# A minibinder at the strand edge of a RimJ/RimL acetyltransferase

The binder covers an exposed β-strand edge and its neighbouring side chains on the target, a RimJ/RimL family protein N-acetyltransferase from Bacillaceae. All structures and binding effects described here are computed predictions, and none is an experimental finding.

Target sequence: MHNLITSLKNLIQRGSFITLIPYSNEYAADIVKLRNTDRARYYLHQGFEATVETQMAWTREYIEKTNDIYWVIQCNETKQIIGSTSLYEITHLQCEKGRLVIDEKVASCKPYVLEAEIMIIKVAFEKLQLKKIITSTRYDNGKMESINKRLGFVQYGFHDIRGVQYNDFVLEQENFNSKPFEKILSHWLKRGE

Starting binder, 63 residues: MTLVEKAKRVFKENGIDLDEVAKKAIRIVLWEKEGDTVTFILYIMDENGEYVLQKAVKQPKNQ

The predicted pose of the binder on its target:
């Protein structure tokens, strides 16, 4: 498990619209810009403003972790960093999916989030051979909740922190089916020709 | 009915006002064994930052 996670933290994975690149300090400034938007701070429950210095401090701790894989999302067309996502709290049975950010200026241009999320779910189920993925979304993030439900996530609970409610979802490995989404991605590719 | 609305009803019927206890950090989890009942489990965060089980309420799956 740890050798595989270390290997994945060095593996670039190219999709149709995006490429997942393992996070490093090379991308710290991009992450700070993305995370300091009002939308990202709101949905990530980030009460502080990130700086390159605080992000690089986080990187020093992150590189030592053997249960956390953080990616930046690169747009294939522009080569710009347009988001981030992660699998963390990785055990032999399960992980959590989170730290998703997308640049709202481009979010609706192509199915970037859908592709990125399918790719990391496949990392969890196919490469890491986990049995389930857990994720939480703020109660009013209907867009992300809709995507999660379409991917097969089912609500198993909720939690409330300082008056903010989050809905808790689980995806069982046996309930994941990527084929309908691969068809959606294929349809978008035809539009681009 | 949302899961949150259902949980509020279930705990209120068992003497707990979730709106009042949610002034602290809380977590509600559904536990399902065998598929014919569901258990609503309420955790409340203590002063040490630990979620501690406060109440479990068993319900028929279709309530």
């Amino acid at each position: 498990m740890h050798n595989l996670i270390t290997s994945l933290k060095n593996l670039i994975q190219r999709g149709s619209f995006i490429t997942l690149i393992p996070y490093s300090n090379e991308y710290a400034a991009d992450i700070v810009k993305l995370r300091n938007t009002d939308r990202a701070r709101y949905y990530l429950h980030q009460g502080f403003e990130a700086t390159v210095e605080t992000q690089m401090a986080w990187t020093r701790e992150y590189i030592e972790k053997t249960n956390d894989i953080y990616w930046v999302i690169q747009c294939n067309e522009t080569k710009q960093i347009i988001g981030s996502t992660s699998l963390y709290e990785i055990t032999h049975l399960q992980c959590e999916k989170g730290r998703l950010v997308i640049d709202e200026k481009v979010a609706s241009c192509k199915p970037y989030v859908l592709e990125a999320e399918i790719m990391i779910i496949k990392v969890a189920f196919e490469k890491l051979q986990l049995k389930k993925i857990i994720t939480s979304t703020r109660y009013d993030n209907g867009k992300m909740e809709s995507i999660n439900k379409r991917l097969g996530f089912v609500q198993y609970g909720f939690h409330d922190i300082r008056g903010v409610q989050y809905n808790d979802f689980v995806l069982e490995q046996e309930n994941f089916n990527s084929k309908p989404f691969e068809k959606i991605l294929s349809h978008w590719l035809k539009r681009g020709e | 009915m949302t899961l949150v609305e259902k949980a509020k009803r279930v705990f209120k019927e068992n003497g707990i006002d979730l709106d009042e206890v949610a002034k602290k950090a809380i977590r509600i989890v559904l536990w399902e064994k065998e598929g014919d009942t569901v258990t609503f489990i309420l955790y409340i965060m203590d002063e040490n930052g630990e979620y501690v089980l406060q109440k479990a309420v068993k319900q028929p799956k279709n309530q």

In the starting model, the binder's first strand and the loop before it lie alongside this edge. Backbone hydrogen bonds join binder I26 to target D160, binder I28 to target F158, and binder L30 to target Y156. From the binder's first helix, L3, V4 and A7 gather around target F158, with L3 also reaching target Q155 and G157, and V4 reaching target Q165. Binder A22, in the second helix, rests against target D160.

## The start of the first strand

With R to E at position 27, the binder is predicted to hold the target far less firmly. Binder R27, in the first strand, lies against target H159, hydrogen bonds to it and forms a salt bridge with target D168. The glutamate variant cannot be placed reliably on the target, so its contacts are unknown. A negative charge near target D160 and D168 is a plausible cause of the loss. The starting design remains the best so far.

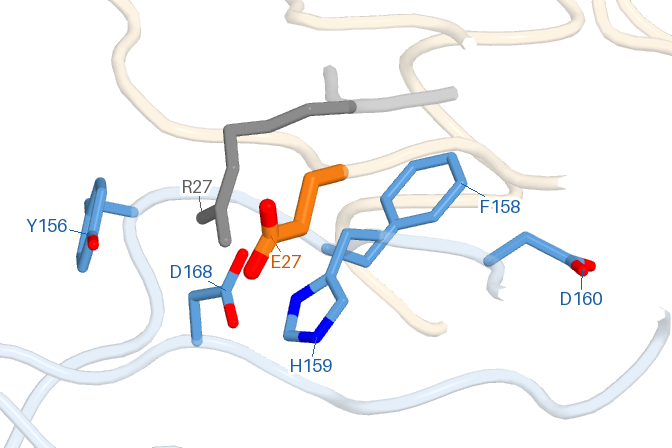
R to E at position 27, overlaid on the earlier pose, with the old side chain in gray, the new one in orange and target Y156, F158, H159, D160 and D168 in blue. Dashes in these pictures mark polar contacts in a single prediction; some don't hold up in repeat predictions, and the text doesn't count them.

Here is what R to F at position 27 does to this binder: it greatly raises predicted affinity. Binder F27 gives up the arginine's contacts with target H159 and D168, settles against target F158 and D160, and makes a backbone hydrogen bond with D160. The pose shifts, and this new backbone partner suggests that the strand pairing slides by a residue.

Elsewhere, binder K8 now touches target F158 and hydrogen bonds to target Q165, and binder I26 meets target I161. Binder L3 leaves target Q155 and G157, and binder V4 leaves target Q165. Aromatic packing and the new pose together appear to outweigh the lost salt bridge. This variant becomes the best design so far.

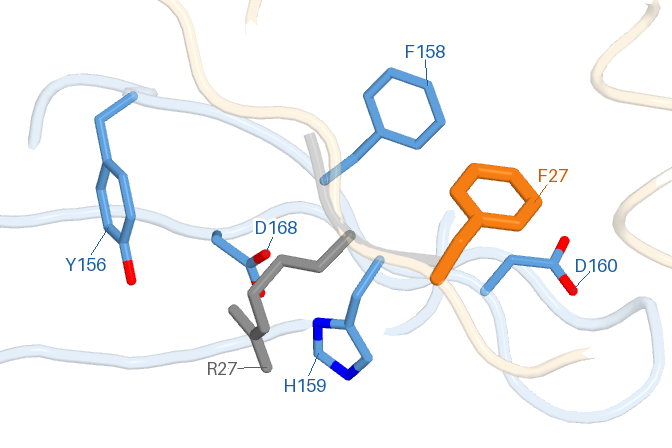
R to F at position 27, with target Y156, F158, H159, D160 and D168.

## The helices beside target F158

Predicted binding after A to V at position 7 is reduced. In the shifted pose, binder A7 of the first helix only grazes target F158, whereas valine makes full contact with it. The added contact does not explain the decline, though a β-branched residue is less suited to a helix and may crowd this spot. Alanine stays.

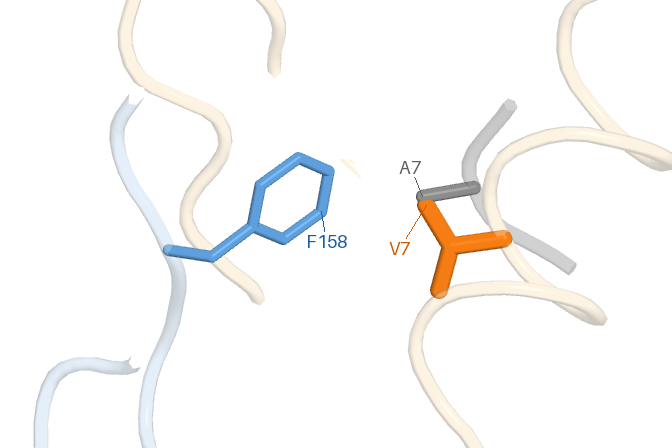
A to V at position 7, with target F158.

If L to Q at position 18 is introduced, the computed verdict for binding is a large impairment. Binder L18, in the second helix, has only marginal contact with target F158, yet the glutamine variant finds no dependable placement on the target. The leucine may support the binder's hydrophobic core, where a polar amide would fit poorly. The substitution is dropped.

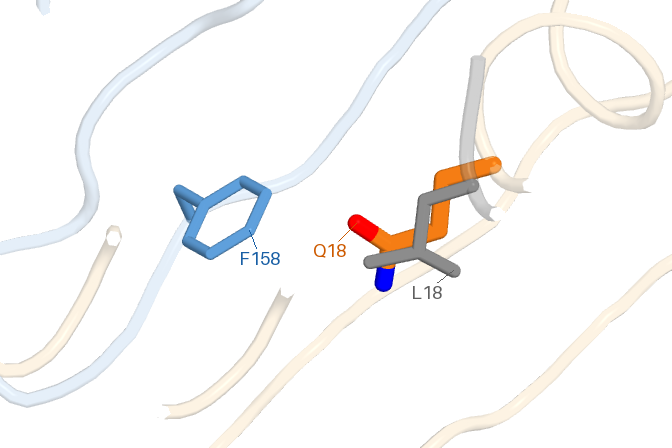
L to Q at position 18, with target F158.

## Around the target's turn

When A to R at position 22 and E to R at position 50 enter the best design so far, predicted binding improves. Binder A22 only brushes target D160, R162 and G163. The longer R22 lies against D160 and G163, forms a salt bridge with D160 and hydrogen bonds to the backbone of G163. Binder position 50, in the third strand, has no lasting target contact with either side chain. The contacts point to R22, but the substitutions arrive together and both make the binder more positive, so neither can take sole credit. Both are carried forward.

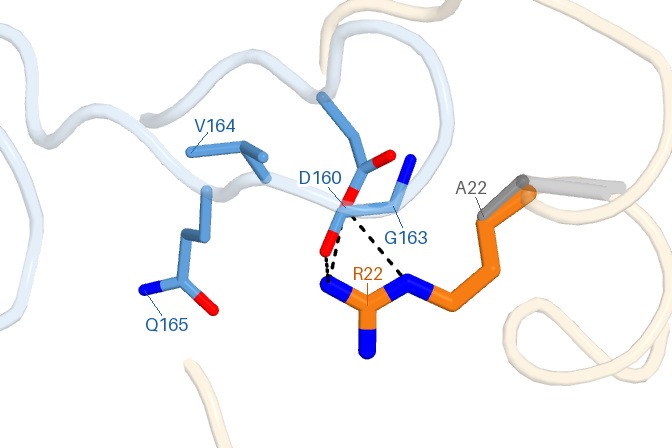
A to R at position 22, with target D160, G163, V164 and Q165.

With I to D at position 26, the modelled binder holds the target more firmly. Binder I26, in the loop before the first strand, rests on target I161. Aspartate keeps that contact and adds a hydrogen bond to the backbone of target R162, while binder R22 loses its packing against target G163. A short carboxylate is a good acceptor for a backbone NH in a turn, which may account for the gain. D26 joins the best design so far.

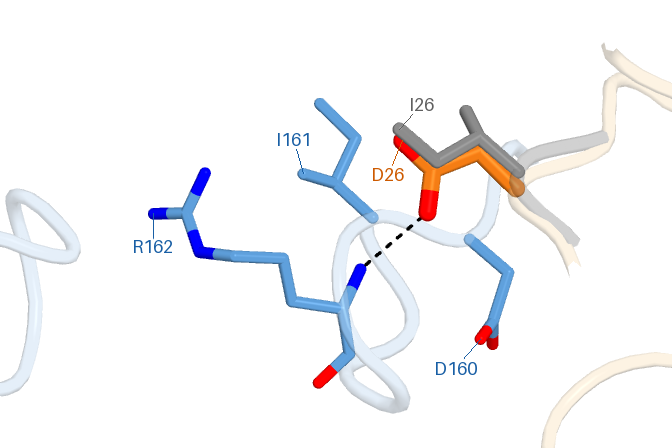
I to D at position 26, with target D160, I161 and R162.

Here is what R to K at position 22 and F to Y at position 27 do together: they leave predicted affinity about the same. Binder K22 touches target D160 and G163 and keeps the hydrogen bond to the G163 backbone, but lacks the salt bridge. Binder Y27 reproduces the phenylalanine's contacts with target F158 and D160, and binder A7 comes against F158. The salt bridge may be dispensable, although the substitutions could offset each other. Neither is kept.

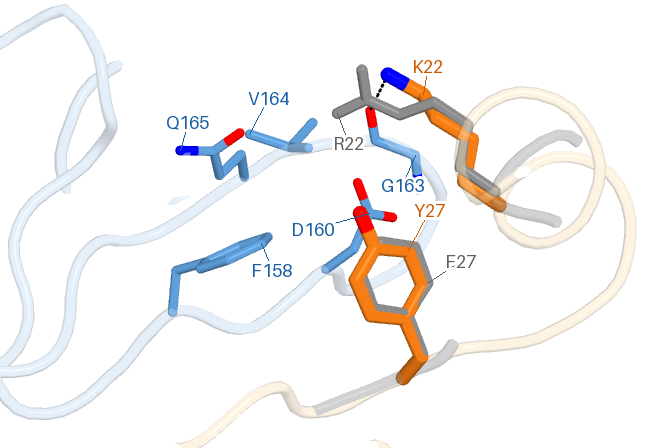
R to K at position 22 and F to Y at position 27, with target F158, D160, G163, V164 and Q165.

## An outer loop and the paired strand

Binding after D to E at position 36 is essentially unchanged in the prediction. This binder loop position makes no persistent contact with the target before or after. The substitution preserves the charge and adds only a methylene group, so there is little for the interface to register. D36 stays.

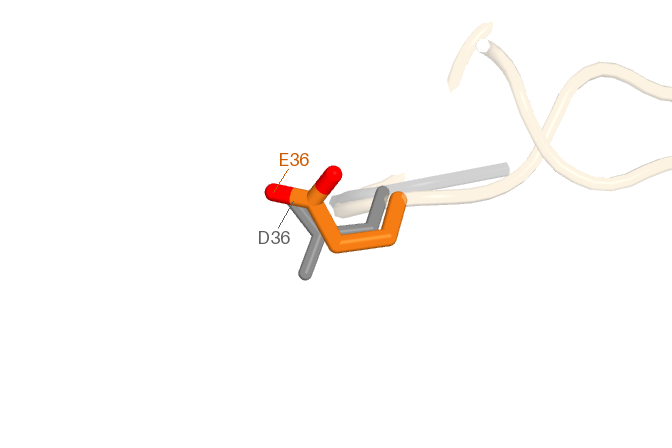
D to E at position 36, with no target residue near enough to be drawn.

If V to L at position 29 is introduced, the expected result for binding is no real change. Binder V29, in the first strand, pairs with the backbone of target F158 and also packs against that residue. Leucine does the same, and its extra bulk apparently finds nothing further to engage. Valine is retained.

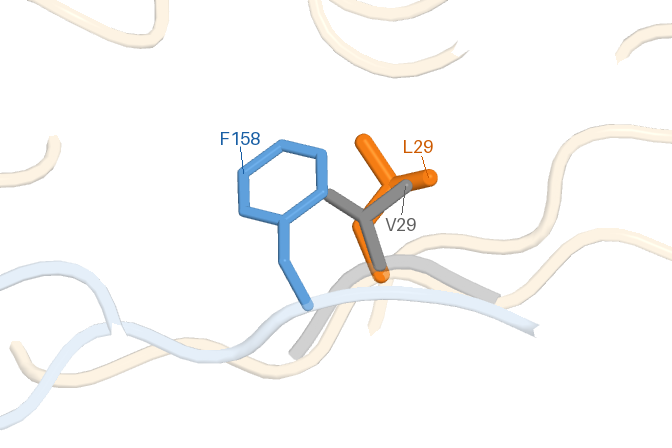
V to L at position 29, with target F158.

When R to Q at position 22 and F to V at position 27 are made in the best design so far, predicted binding declines sharply. Binder Q22 still touches target D160, with a hydrogen bond replacing the salt bridge, but no longer bonds to the backbone of target G163. Binder V27 keeps its backbone bond to D160 and loses the packing against target F158 and D160. Binder D26 gains contact with D160. Valine is probably too short to stand in for the ring, though its effect cannot be separated from the glutamine's. Both are dropped.

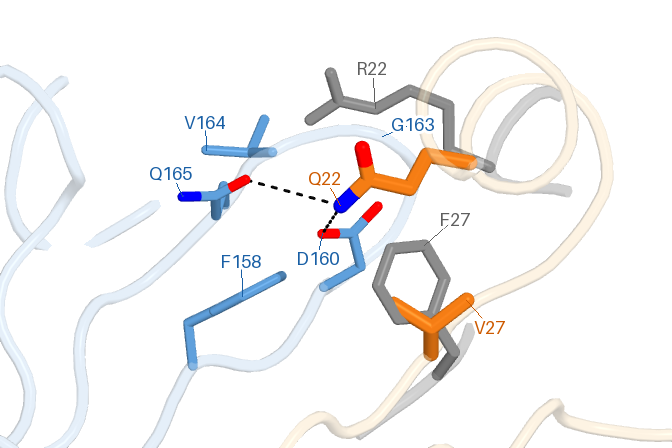
R to Q at position 22 and F to V at position 27, with target F158, D160, G163, V164 and Q165.

With F to Y at position 27 alone, the binder is predicted to hold the target about as firmly. Tyrosine preserves the packing against target F158 and D160 and the backbone bond to D160, and binder A7 again meets F158. The ring seems to be what matters, with the hydroxyl adding no evident benefit. This also suggests that the earlier lysine at position 22 is close to neutral. F27 stays.

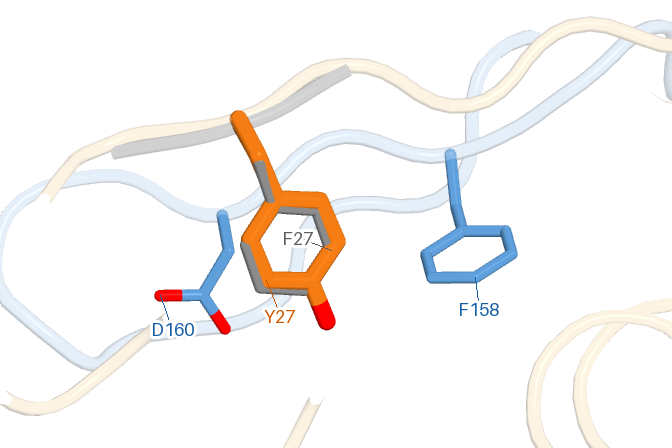
F to Y at position 27, with target F158 and D160.

Here is the effect of R to Q at position 22 with F to L at position 27: computed affinity falls. Binder Q22 rests against target D160 without the salt bridge or the bond to target G163. Binder L27 keeps its packing and backbone bond with D160 but misses target F158. The loss is smaller than in the variant with glutamine and valine, which suggests that leucine replaces more of the ring's packing than valine does. The glutamine's share remains unresolved, and neither substitution is kept.

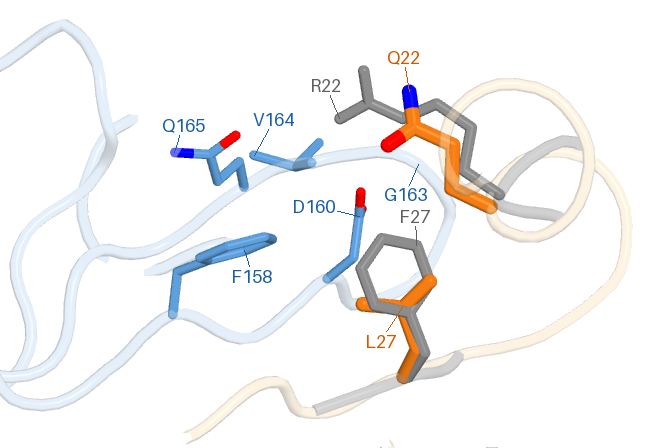
R to Q at position 22 and F to L at position 27, with target F158, D160, G163, V164 and Q165.

Modelled binding after V to A at position 29 is about the same. Alanine maintains the backbone pairing and contact with target F158, although binder K8 loses its hydrogen bond to target Q165. Since alanine, valine and leucine fare alike, this position probably contributes mainly through its backbone. The best design so far keeps V29.

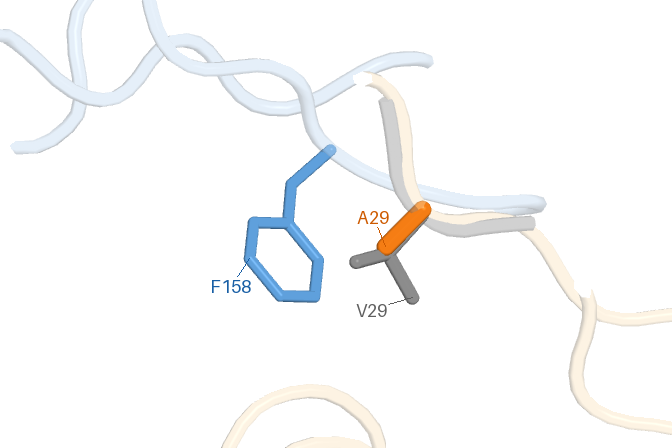
V to A at position 29, with target F158.

If W to T at position 31 is introduced, the predicted verdict is little change in binding. Binder W31, further along the first strand, spreads over target Q155, Y156, G157 and F158, hydrogen bonds to the Q155 backbone and pairs with the Y156 backbone. Threonine loses the broad packing and the Q155 bond, but keeps the pairing and adds a hydrogen bond to the Y156 backbone.

Binder L3 now meets target Q155, Y156 and G157, while binder K8 loses its contacts with target F158 and Q165. The leucine may compensate by covering surface that the tryptophan vacates. W31 is retained.

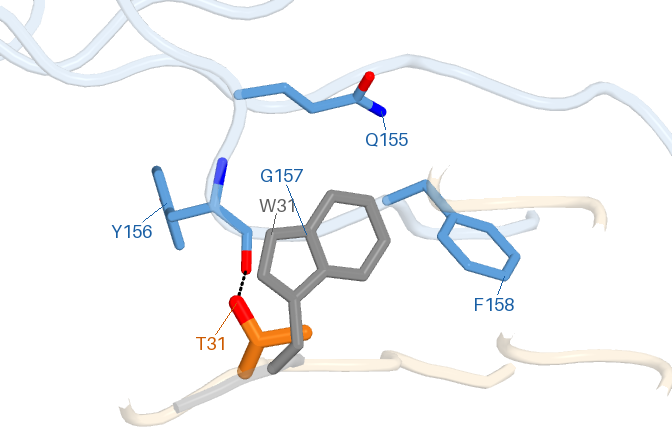
W to T at position 31, with target Q155, Y156, G157 and F158.

When I to Y at position 28 enters the best design so far, predicted binding holds steady. Either side chain lies against target H159. Side chains alternate along a strand, so this one should point to the opposite face from binder F27, and a ring there appears to offer no advantage. I28 stays.

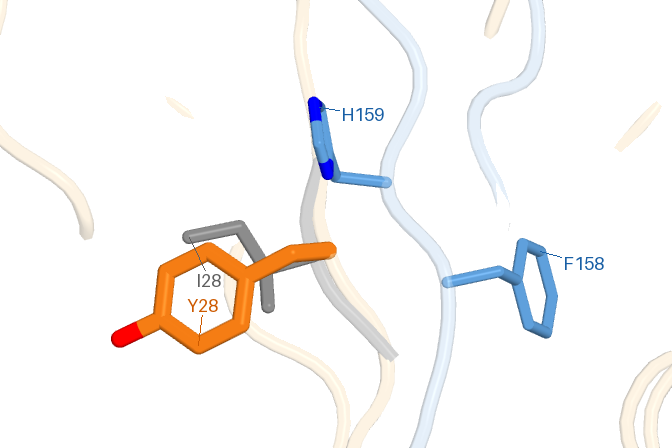
I to Y at position 28, with target F158 and H159.

## The second helix at target D160

With R to I at position 22, the binder is expected to hold the target far less firmly. Isoleucine touches target D160 and G163 but cannot form the arginine's salt bridge or its hydrogen bond to the G163 backbone. Binder D26 also ends up close to target D160, placing like charges together. That repulsion and a hydrophobic side chain against a carboxylate could both contribute. The substitution is dropped.

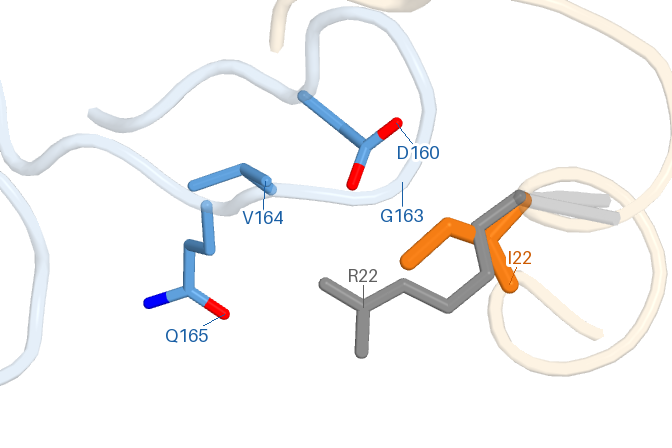
R to I at position 22, with target D160, G163, V164 and Q165.

Here is what R to E at position 22 does: it keeps predicted affinity roughly unchanged. Glutamate lies against target D160, loses the salt bridge and the bond to target G163, and brings its own negative charge near D160. These contacts do not explain the tolerance. Taken with the lysine and isoleucine variants, the result suggests that a long, flexible, well-hydrated side chain matters more here than the sign of its charge. R22 stays.

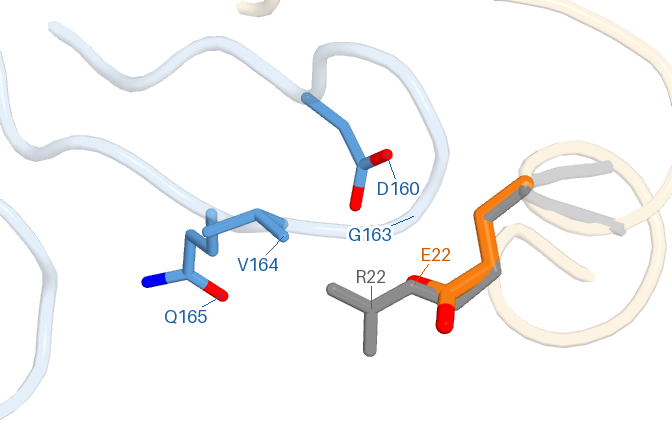
R to E at position 22, with target D160, G163, V164 and Q165.

## The whole interface

The best design overall carries A to R at position 22, I to D at position 26, R to F at position 27 and E to R at position 50. Its predicted binding is far better than that of the starting design, and its interface is modelled with confidence.

Final binder sequence: MTLVEKAKRVFKENGIDLDEVRKKADFIVLWEKEGDTVTFILYIMDENGRYVLQKAVKQPKNQ

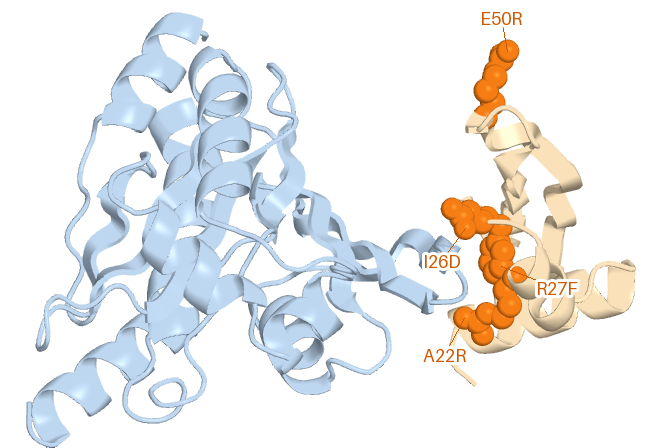
The final complex, with the target in pale blue, the binder in pale orange and the side chains that differ from the start as orange spheres.

The predictions favor a binder strand that pairs with the target's edge, with binder positions 27, 29 and 31 bonded to the backbones of target D160, F158 and Y156. The clearest side-chain preference is an aromatic ring, F or Y, at position 27 against target F158 and D160. Aspartate at position 26 is favored for reaching the backbone of target R162. Position 22 suits a long charged residue, with R, K and E faring similarly, while Q is never tested alone. Positions 28, 29 and 31 accept the alternatives tried, and the separate value of R50 is unknown.

The predictions disfavor glutamate at binder position 27 and isoleucine at position 22, as well as valine or leucine at position 27, at least alongside Q22. In the helices beside target F158, they favor keeping the small alanine at position 7 over valine, and the hydrophobic leucine at position 18 over glutamine.